A lone tryptophan sits in a loop at this site on aminoglycoside N(6')-acetyltransferase type 1, a bacterial antibiotic-resistance enzyme and the target of a 94-residue minibinder. Nothing here is assayed: every structure and every effect on binding is a model's prediction.

Target sequence: MIIKQALPGEENDVAALALKMWPEHEADELRRLFAALLKAPDAAVFVAREGVVAVGFAQTQLRRDYVEGTSESPVGYLEGIYVEEKFRGRGIARSLLAECENWSRNRGCSEFASDCGLDNVDSLKFHLGCGFCEAGRIICFTKKI

Starting binder: RRLNIFERQLIRRLTRAPRVAVRADPSDPVRVLIRYAGETAERSFEVLGRLPGDPNLLHLRHDGEFYFVDRRRRRVIELSPADVAIIEFYVEPV

The two are predicted to dock like this:
């Protein structure tokens, strides 16, 4: 298992994995989007490979806008993470996250953040198991008048 | 229509973004005036594009920086280079 940062021009494997995570998108759309993203100076994508086969990825960015629970700017942020189902339970996602954290640290960040849907129990367990502290939740209310 | 993942991610960021007052610039149809909560001054932002699925979601520019505003929720965020690279795939230019 090898994890490396994807370089400009290496978006095809990332897009293929992203399509599995987000099947409502089109392959060419994701390919072009990741091609642009890989050139952005404030973002990085890490890919886990078993041999030549890409089996997981993580997308990280620097954020300068408000992030709940943080006190500095910019902070590193985990924008997305995916590991193929048959490769889960092997610490691959944890290793991908560690690369994102290291990348962020090398850019001067001392804080790292993320988010997940309130009903996404697997993501919540993953984050807590990786040392994140829960910074907050939002309960939204509406009323017709 | 269903929101794509990138639209959902951006909307989640707006939930925590600064509150603003947003109004059309009466002197320029391709600009909006934005006043941040707690401030008295308005800033004039150029409208670069709109999300086709929601005309209240605008891509903006001011003083060489890029922004995303939700006029209905009255929230604005400054966009980084990575954010701009993503959003330009989905906005319709003005």
């Amino acid at each position: 298992m090898i994890i490396k940062q994807a370089l400009p021009g290496e978006e095809n494997d990332v897009a293929a994995l992203a399509l599995k995570m987000w099947p409502e998108h089109e392959a060419d759309e994701l390919r072009r989007l990741f091609a642009a993203l890989l050139k952005a100076p404030d973002a990085a994508v890490f890919v886990a490979r078993e041999g030549v086969v890409a089996v997981g990825f993580a997308q990280t960015q620097l954020r300068r806008d408000y992030v709940e629970g943080t006190s500095e700017s910019p902070v590193g942020y985990l924008e997305g993470i995916y590991v193929e189902e048959k490769f889960r339970g092997r610490g691959i996602a944890r290793s991908l996250l560690a690369e994102c954290e290291n990348w962020s640290r090398n850019r001067g960040c001392s804080e790292f953040a993320s988010d997940c849907g309130l009903d996404n129990v697997d993501s919540l367990k993953f984050h807590l198991g990786c040392g994140f502290c829960e910074a907050g939740r939002i309960i939204c209310f509406t009323k017709k008048i | 229509r269903r929101l794509n993942i990138f639209e959902r991610q951006l909307i989640r960021r707006l939930t925590r973004a600064p509150r603003v007052a947003v109004r059309a610039d009466p002197s320029d149809p391709v600009r909006v005036l934005i006043r941040y909560a707690g401030e008295t001054a308005e800033r004039s932002f150029e409208v670069l594009g709109r999300l086709p699925g929601d005309p209240n979601l605008l891509h903006l520019r001011h003083d060489g920086e890029f922004y995303f505003v939700d006029r209905r929720r009255r929230r604005v965020i400054e966009l980084s280079p990575a954010d701009v690279a993503i959003i330009e795939f989905y906005v319709e230019p003005v």

Q: The binder's Ile86, in its second helix, rests against target Leu37. Does valine in place of Ile86 help, hurt or make no difference?

A: It is predicted to be about neutral, so isoleucine stays. Valine touches target Leu33 and Leu37, suggesting that a slightly smaller hydrophobic side chain serves this patch equally well.

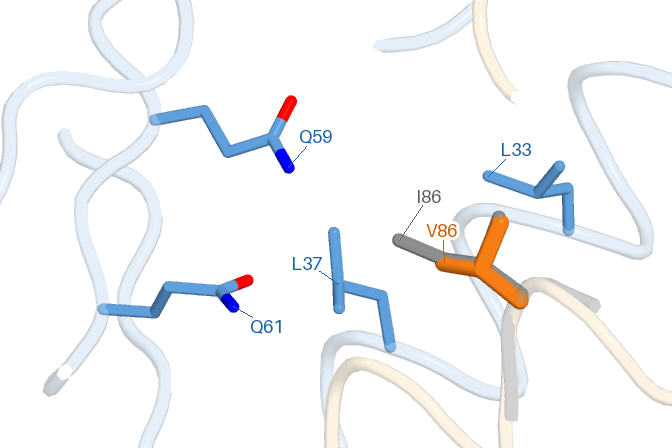
Valine (orange) in place of Ile86 (gray), with target Leu33, Leu37, Gln59 and Gln61 in blue. Only one of the repeated predictions is pictured each time, with dashes for its possible hydrogen bonds; the text goes by what most predictions agree on, which may be fewer bonds.

Q: Arg16, in the binder's first helix, touches target Tyr66 and forms a salt bridge with target Glu68. Would tyrosine in place of Arg16 improve, impair or maintain binding?

A: It is expected to maintain binding, and is not kept. Tyrosine trades those partners for target Ile138, while binder Phe6 gains target Phe34 and Gln59. Gains and losses may cancel.

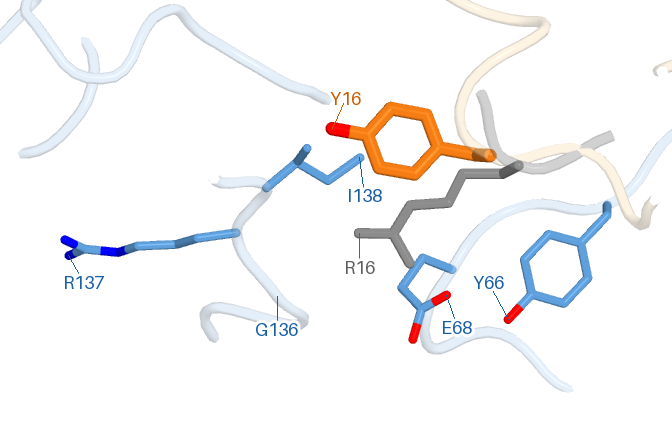
Tyrosine in place of Arg16, with target Tyr66, Glu68 and Ile138.

Q: The binder's Ala82, early in the second helix, touches target Gln61 and hydrogen-bonds through its backbone to target Asp42. True or false: threonine in place of Ala82 would outperform the best design so far.

A: False; it is predicted to do far worse. The model cannot place this mutant reliably, so contacts offer no explanation. A branched side chain may be too bulky here.

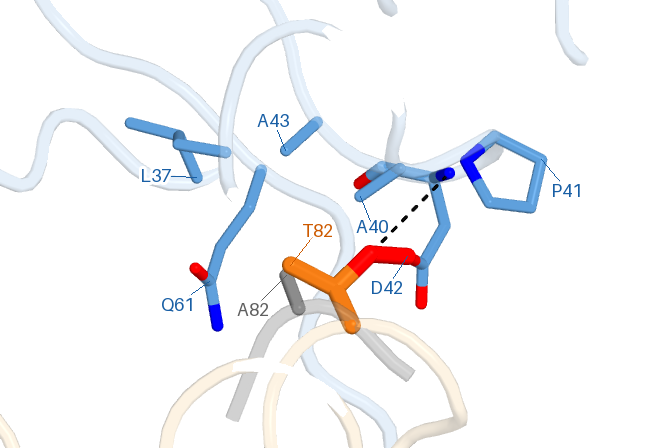
Threonine in place of Ala82, with target Leu37, Asp42 and Gln61.

Q: What does aspartate in place of Ile86, the binder residue lying against target Leu37, do to affinity?

A: It greatly reduces predicted affinity, and no dependable bound arrangement emerges. Since valine is tolerated, the likely problem is the cost of burying a charge against leucines.

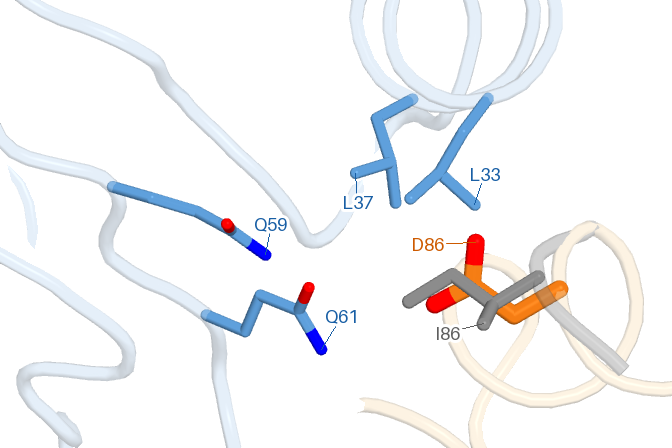
Aspartate in place of Ile86, with target Leu33 and Leu37.

Q: Phe89, in the binder's second helix, lies against target Arg32, Leu33 and Ala36. What is the likely effect of tryptophan in place of Phe89?

A: No real change is predicted, and phenylalanine stays. Tryptophan finds no lasting contact, and binder Tyr90 loses target Glu29. New contacts elsewhere, including a hydrogen bond from binder Arg2 to the backbone of target Glu24, may compensate.

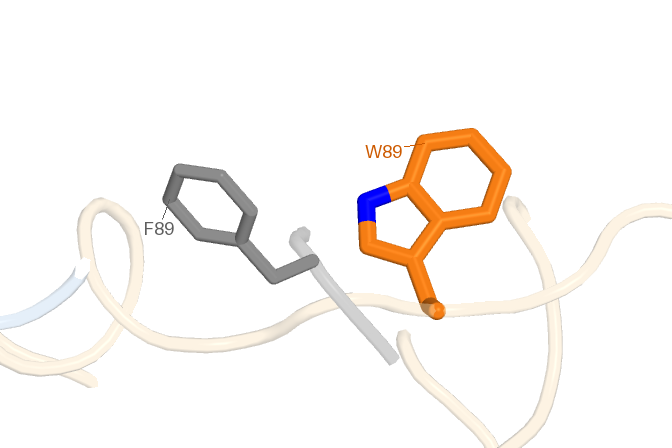
Tryptophan in place of Phe89, with the old binder overlaid on the new pose and no target residue near enough to draw.

Q: The binder's Asn4, in a loop, touches target His25. Rate leucine in place of Asn4: helpful, harmful or neutral?

A: Neutral in the model, so it is not adopted. Leucine also touches target His25, which suggests that this contact does not need a polar amide.

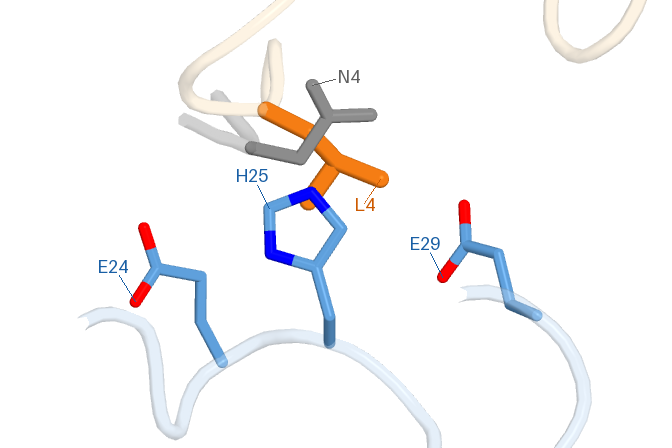
Leucine in place of Asn4, with target Glu24, His25 and Glu29.

Q: Gln9, in the binder's first helix, only grazes target Glu79. Would arginine in place of Gln9 improve, impair or maintain binding?

A: It is predicted to improve binding greatly, and this mutant becomes the best design so far. Arginine lies along target Glu79, hydrogen-bonds to its backbone and forms salt bridges with both it and target Asp115. Its length and positive charge probably engage an acidic patch that glutamine leaves unused.

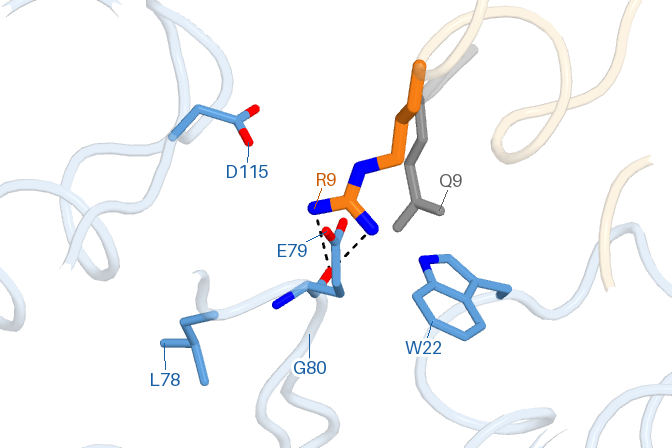
Arginine in place of Gln9, with target Trp22, Glu79 and Asp115.

Q: With Arg9 carried forward, the binder's loop residue Leu3 has no consistent target contact. True or false: methionine in place of Leu3 would outperform the best design so far.

A: False; the two are predicted to tie, and leucine stays. Methionine finds no partner either, so the swap probably matters little to the interface.

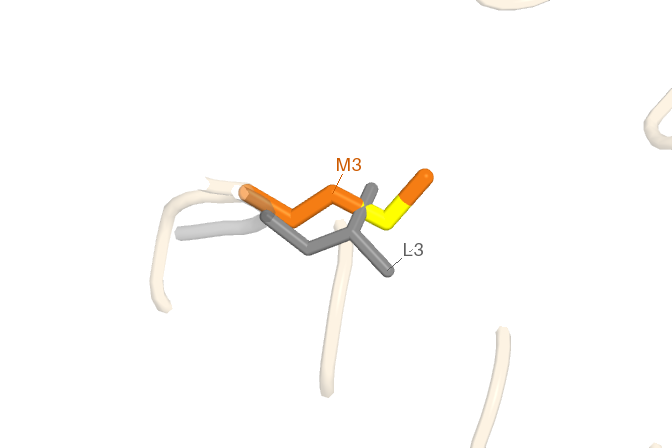
Methionine in place of Leu3, with no target residue near enough to draw.

Q: Pro81 begins the binder's second helix, against target Pro41 and Asp42. What does glutamate in place of Pro81 do to affinity?

A: It reduces predicted affinity. Glutamate still touches target Pro41 and makes a backbone hydrogen bond to target Asp42, but binder Ser80 loses its own bond to that aspartate, and binder Arg16 loses its salt bridge. Giving up proline's rigidity, or adding an acid near another, may be responsible.

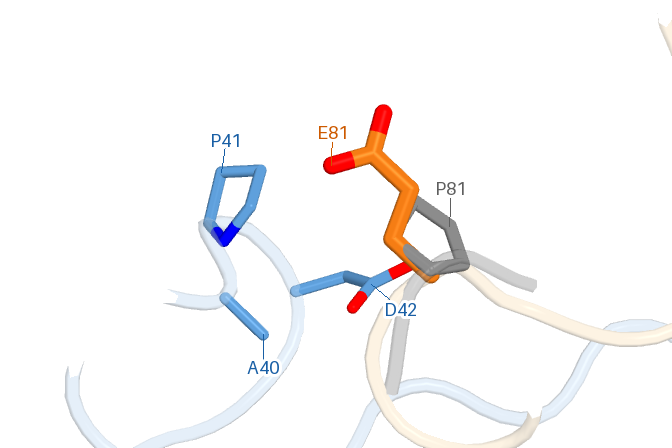
Glutamate in place of Pro81, with target Ala40, Pro41 and Asp42.

Q: Tyr90, in the binder's second helix, touches target Glu29 and Leu33 and hydrogen-bonds to the glutamate. What is the likely effect of leucine in place of Tyr90?

A: A loss in binding is predicted. Leucine keeps no stable hold on the target, presumably because it is shorter and lacks tyrosine's hydroxyl. Binder Phe6 also parts from target His25 and Leu30.

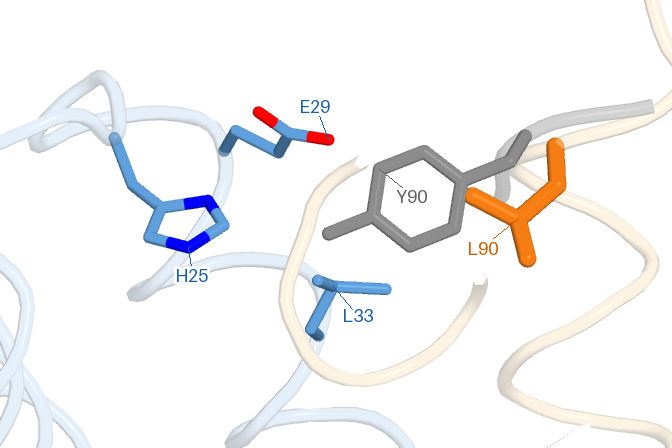
Leucine in place of Tyr90, with target His25, Glu29 and Leu33.

Q: Phe6, in the binder's first helix, nestles among target Trp22, His25, Leu30 and Leu33. Does lysine in place of Phe6 help, hurt or make no difference?

A: It is predicted to hurt badly. Lysine touches target Trp22 and Leu33 and hydrogen-bonds to target Gln59, but binder Arg9 loses its bond to the backbone of target Glu79. A flexible, charged chain is probably a poor substitute for a ring in this largely hydrophobic pocket.

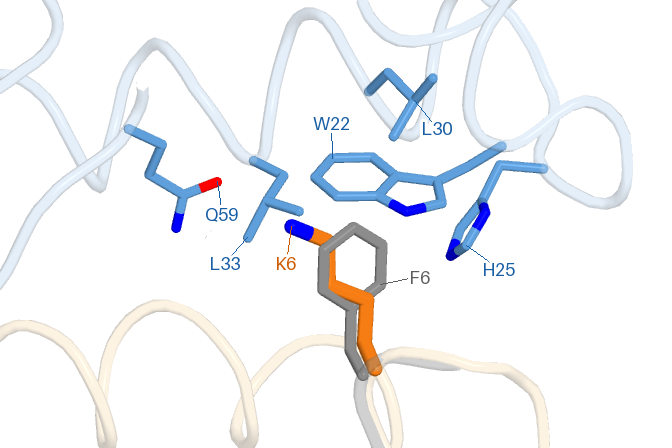
Lysine in place of Phe6, with target Trp22, His25, Leu30, Leu33 and Gln59.

Q: The binder's Pro81 rests on target Pro41 and Asp42. Would aspartate in place of Pro81 improve, impair or maintain binding?

A: It is expected to impair binding. Aspartate keeps both neighbors and adds a backbone hydrogen bond, but puts its negative charge close to target Asp42. As with glutamate, binder Ser80 loses its hydrogen bond, suggesting that acids unsettle this corner.

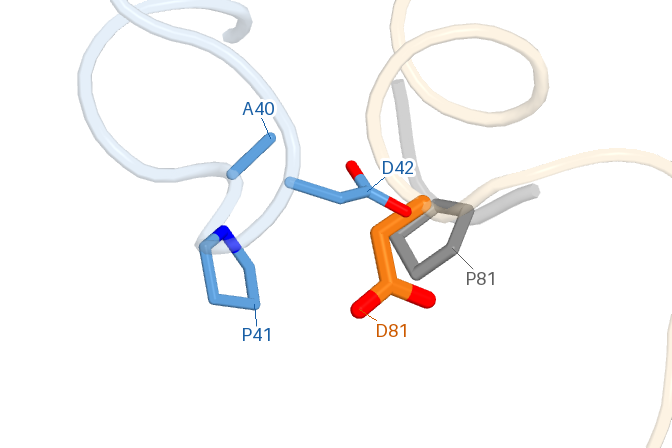
Aspartate in place of Pro81, with target Ala40, Pro41 and Asp42.

Q: The binder's Arg9 pairs with target Glu79 and Asp115. True or false: glycine in place of Arg9 would outperform the best design so far.

A: False; it is predicted to fall far behind. Glycine makes no lasting target contact, which supports the idea that arginine's side chain supplies the earlier gain. Glycine may also loosen the helix.

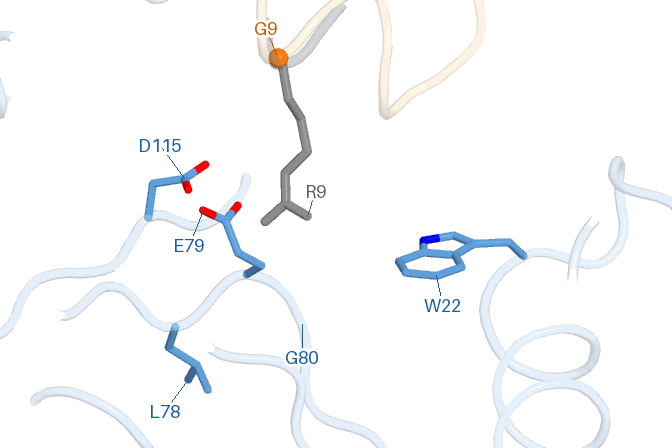
Glycine in place of Arg9, with target Trp22, Glu79 and Asp115.

Q: The binder's Phe6 contacts target Trp22, His25, Leu30 and Leu33. What does leucine in place of Phe6 do to affinity?

A: It lowers predicted affinity, though less than lysine does. Leucine holds target Trp22 and His25 but misses both target leucines. The pocket appears to reward size as well as hydrophobicity.

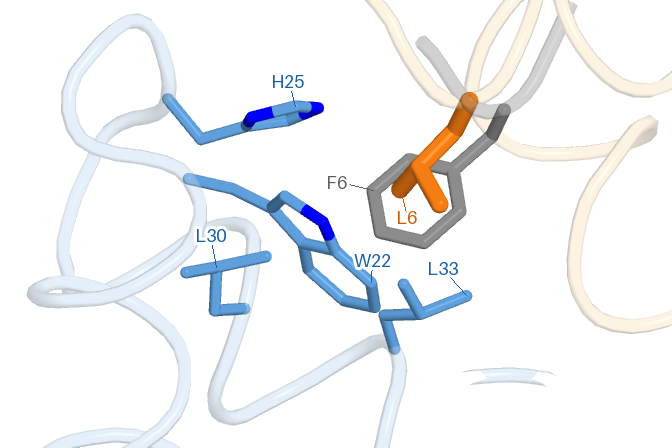
Leucine in place of Phe6, with target Trp22, His25, Leu30 and Leu33.

Q: In the binder carrying Arg9, Phe89 touches only target Arg32. What is the likely effect of tryptophan in place of Phe89 in this setting?

A: A loss in binding is predicted. Tryptophan again finds no stable contact, while binder Phe6 loses target His25 and binder Arg16 loses a hydrogen bond to target Tyr66. The larger ring seems to fit poorly in both settings, perhaps with less compensation here.

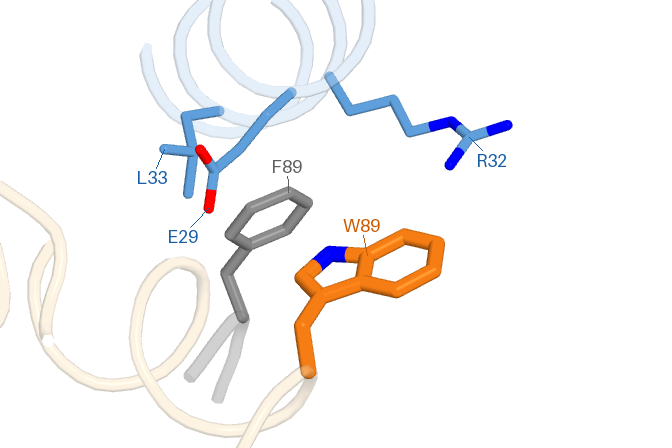
Tryptophan in place of Phe89, with target Glu29, Arg32 and Leu33.

Q: Starting again from the binder's Phe89 against target Arg32, rate leucine in place of Phe89: helpful, harmful or neutral?

A: It is predicted to help, and this mutant becomes the best design so far. Leucine settles against target Leu33 and Ala36, probably because a smaller hydrophobic side chain fits this helix surface more easily than a ring.

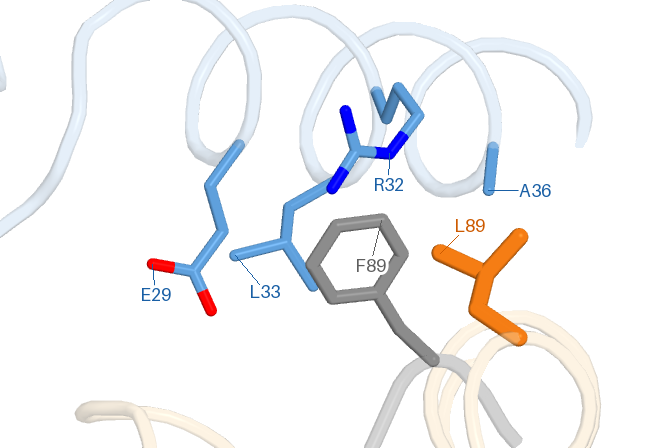
Leucine in place of Phe89, with target Arg32, Leu33 and Ala36.

The best design overall carries two mutations, arginine in place of Gln9 and leucine in place of Phe89. It is predicted to bind far better than the starting binder, with a confidently modelled interface.

Final binder: RRLNIFERRLIRRLTRAPRVAVRADPSDPVRVLIRYAGETAERSFEVLGRLPGDPNLLHLRHDGEFYFVDRRRRRVIELSPADVAIIELYVEPV

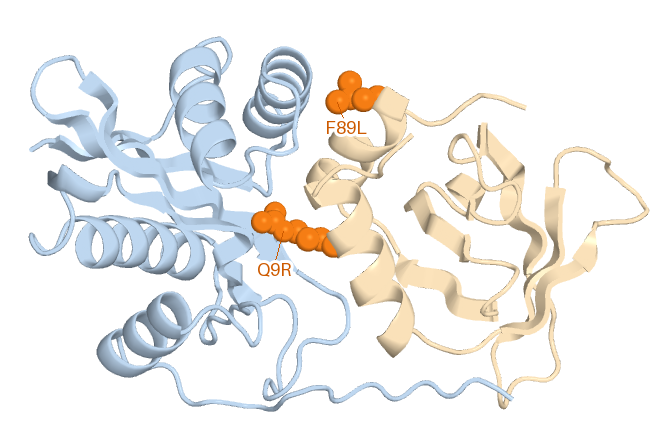
The whole final complex, with the target pale blue, the binder pale orange and the side chains that differ from the start as orange spheres.

On the binder's first helix, the predictions favor arginine at position 9, reaching the acidic patch around target Glu79, and phenylalanine over leucine or lysine at position 6. Binder Arg8, Arg13 and Arg16 add salt bridges to target Glu24, Asp65 and Glu68, although the first two are untested and the last can give way to tyrosine.

On the second helix, they favor proline at 81 and a small alanine at 82 beside target Asp42. Facing the target helix around Leu33, they favor isoleucine or valine at 86 and leucine at 89, with tyrosine at 90 bonding to target Glu29. The changes to avoid are acids at 81 or 86, threonine at 82, tryptophan at 89, a positive charge at 6, and shorter side chains at 6, 9 or 90.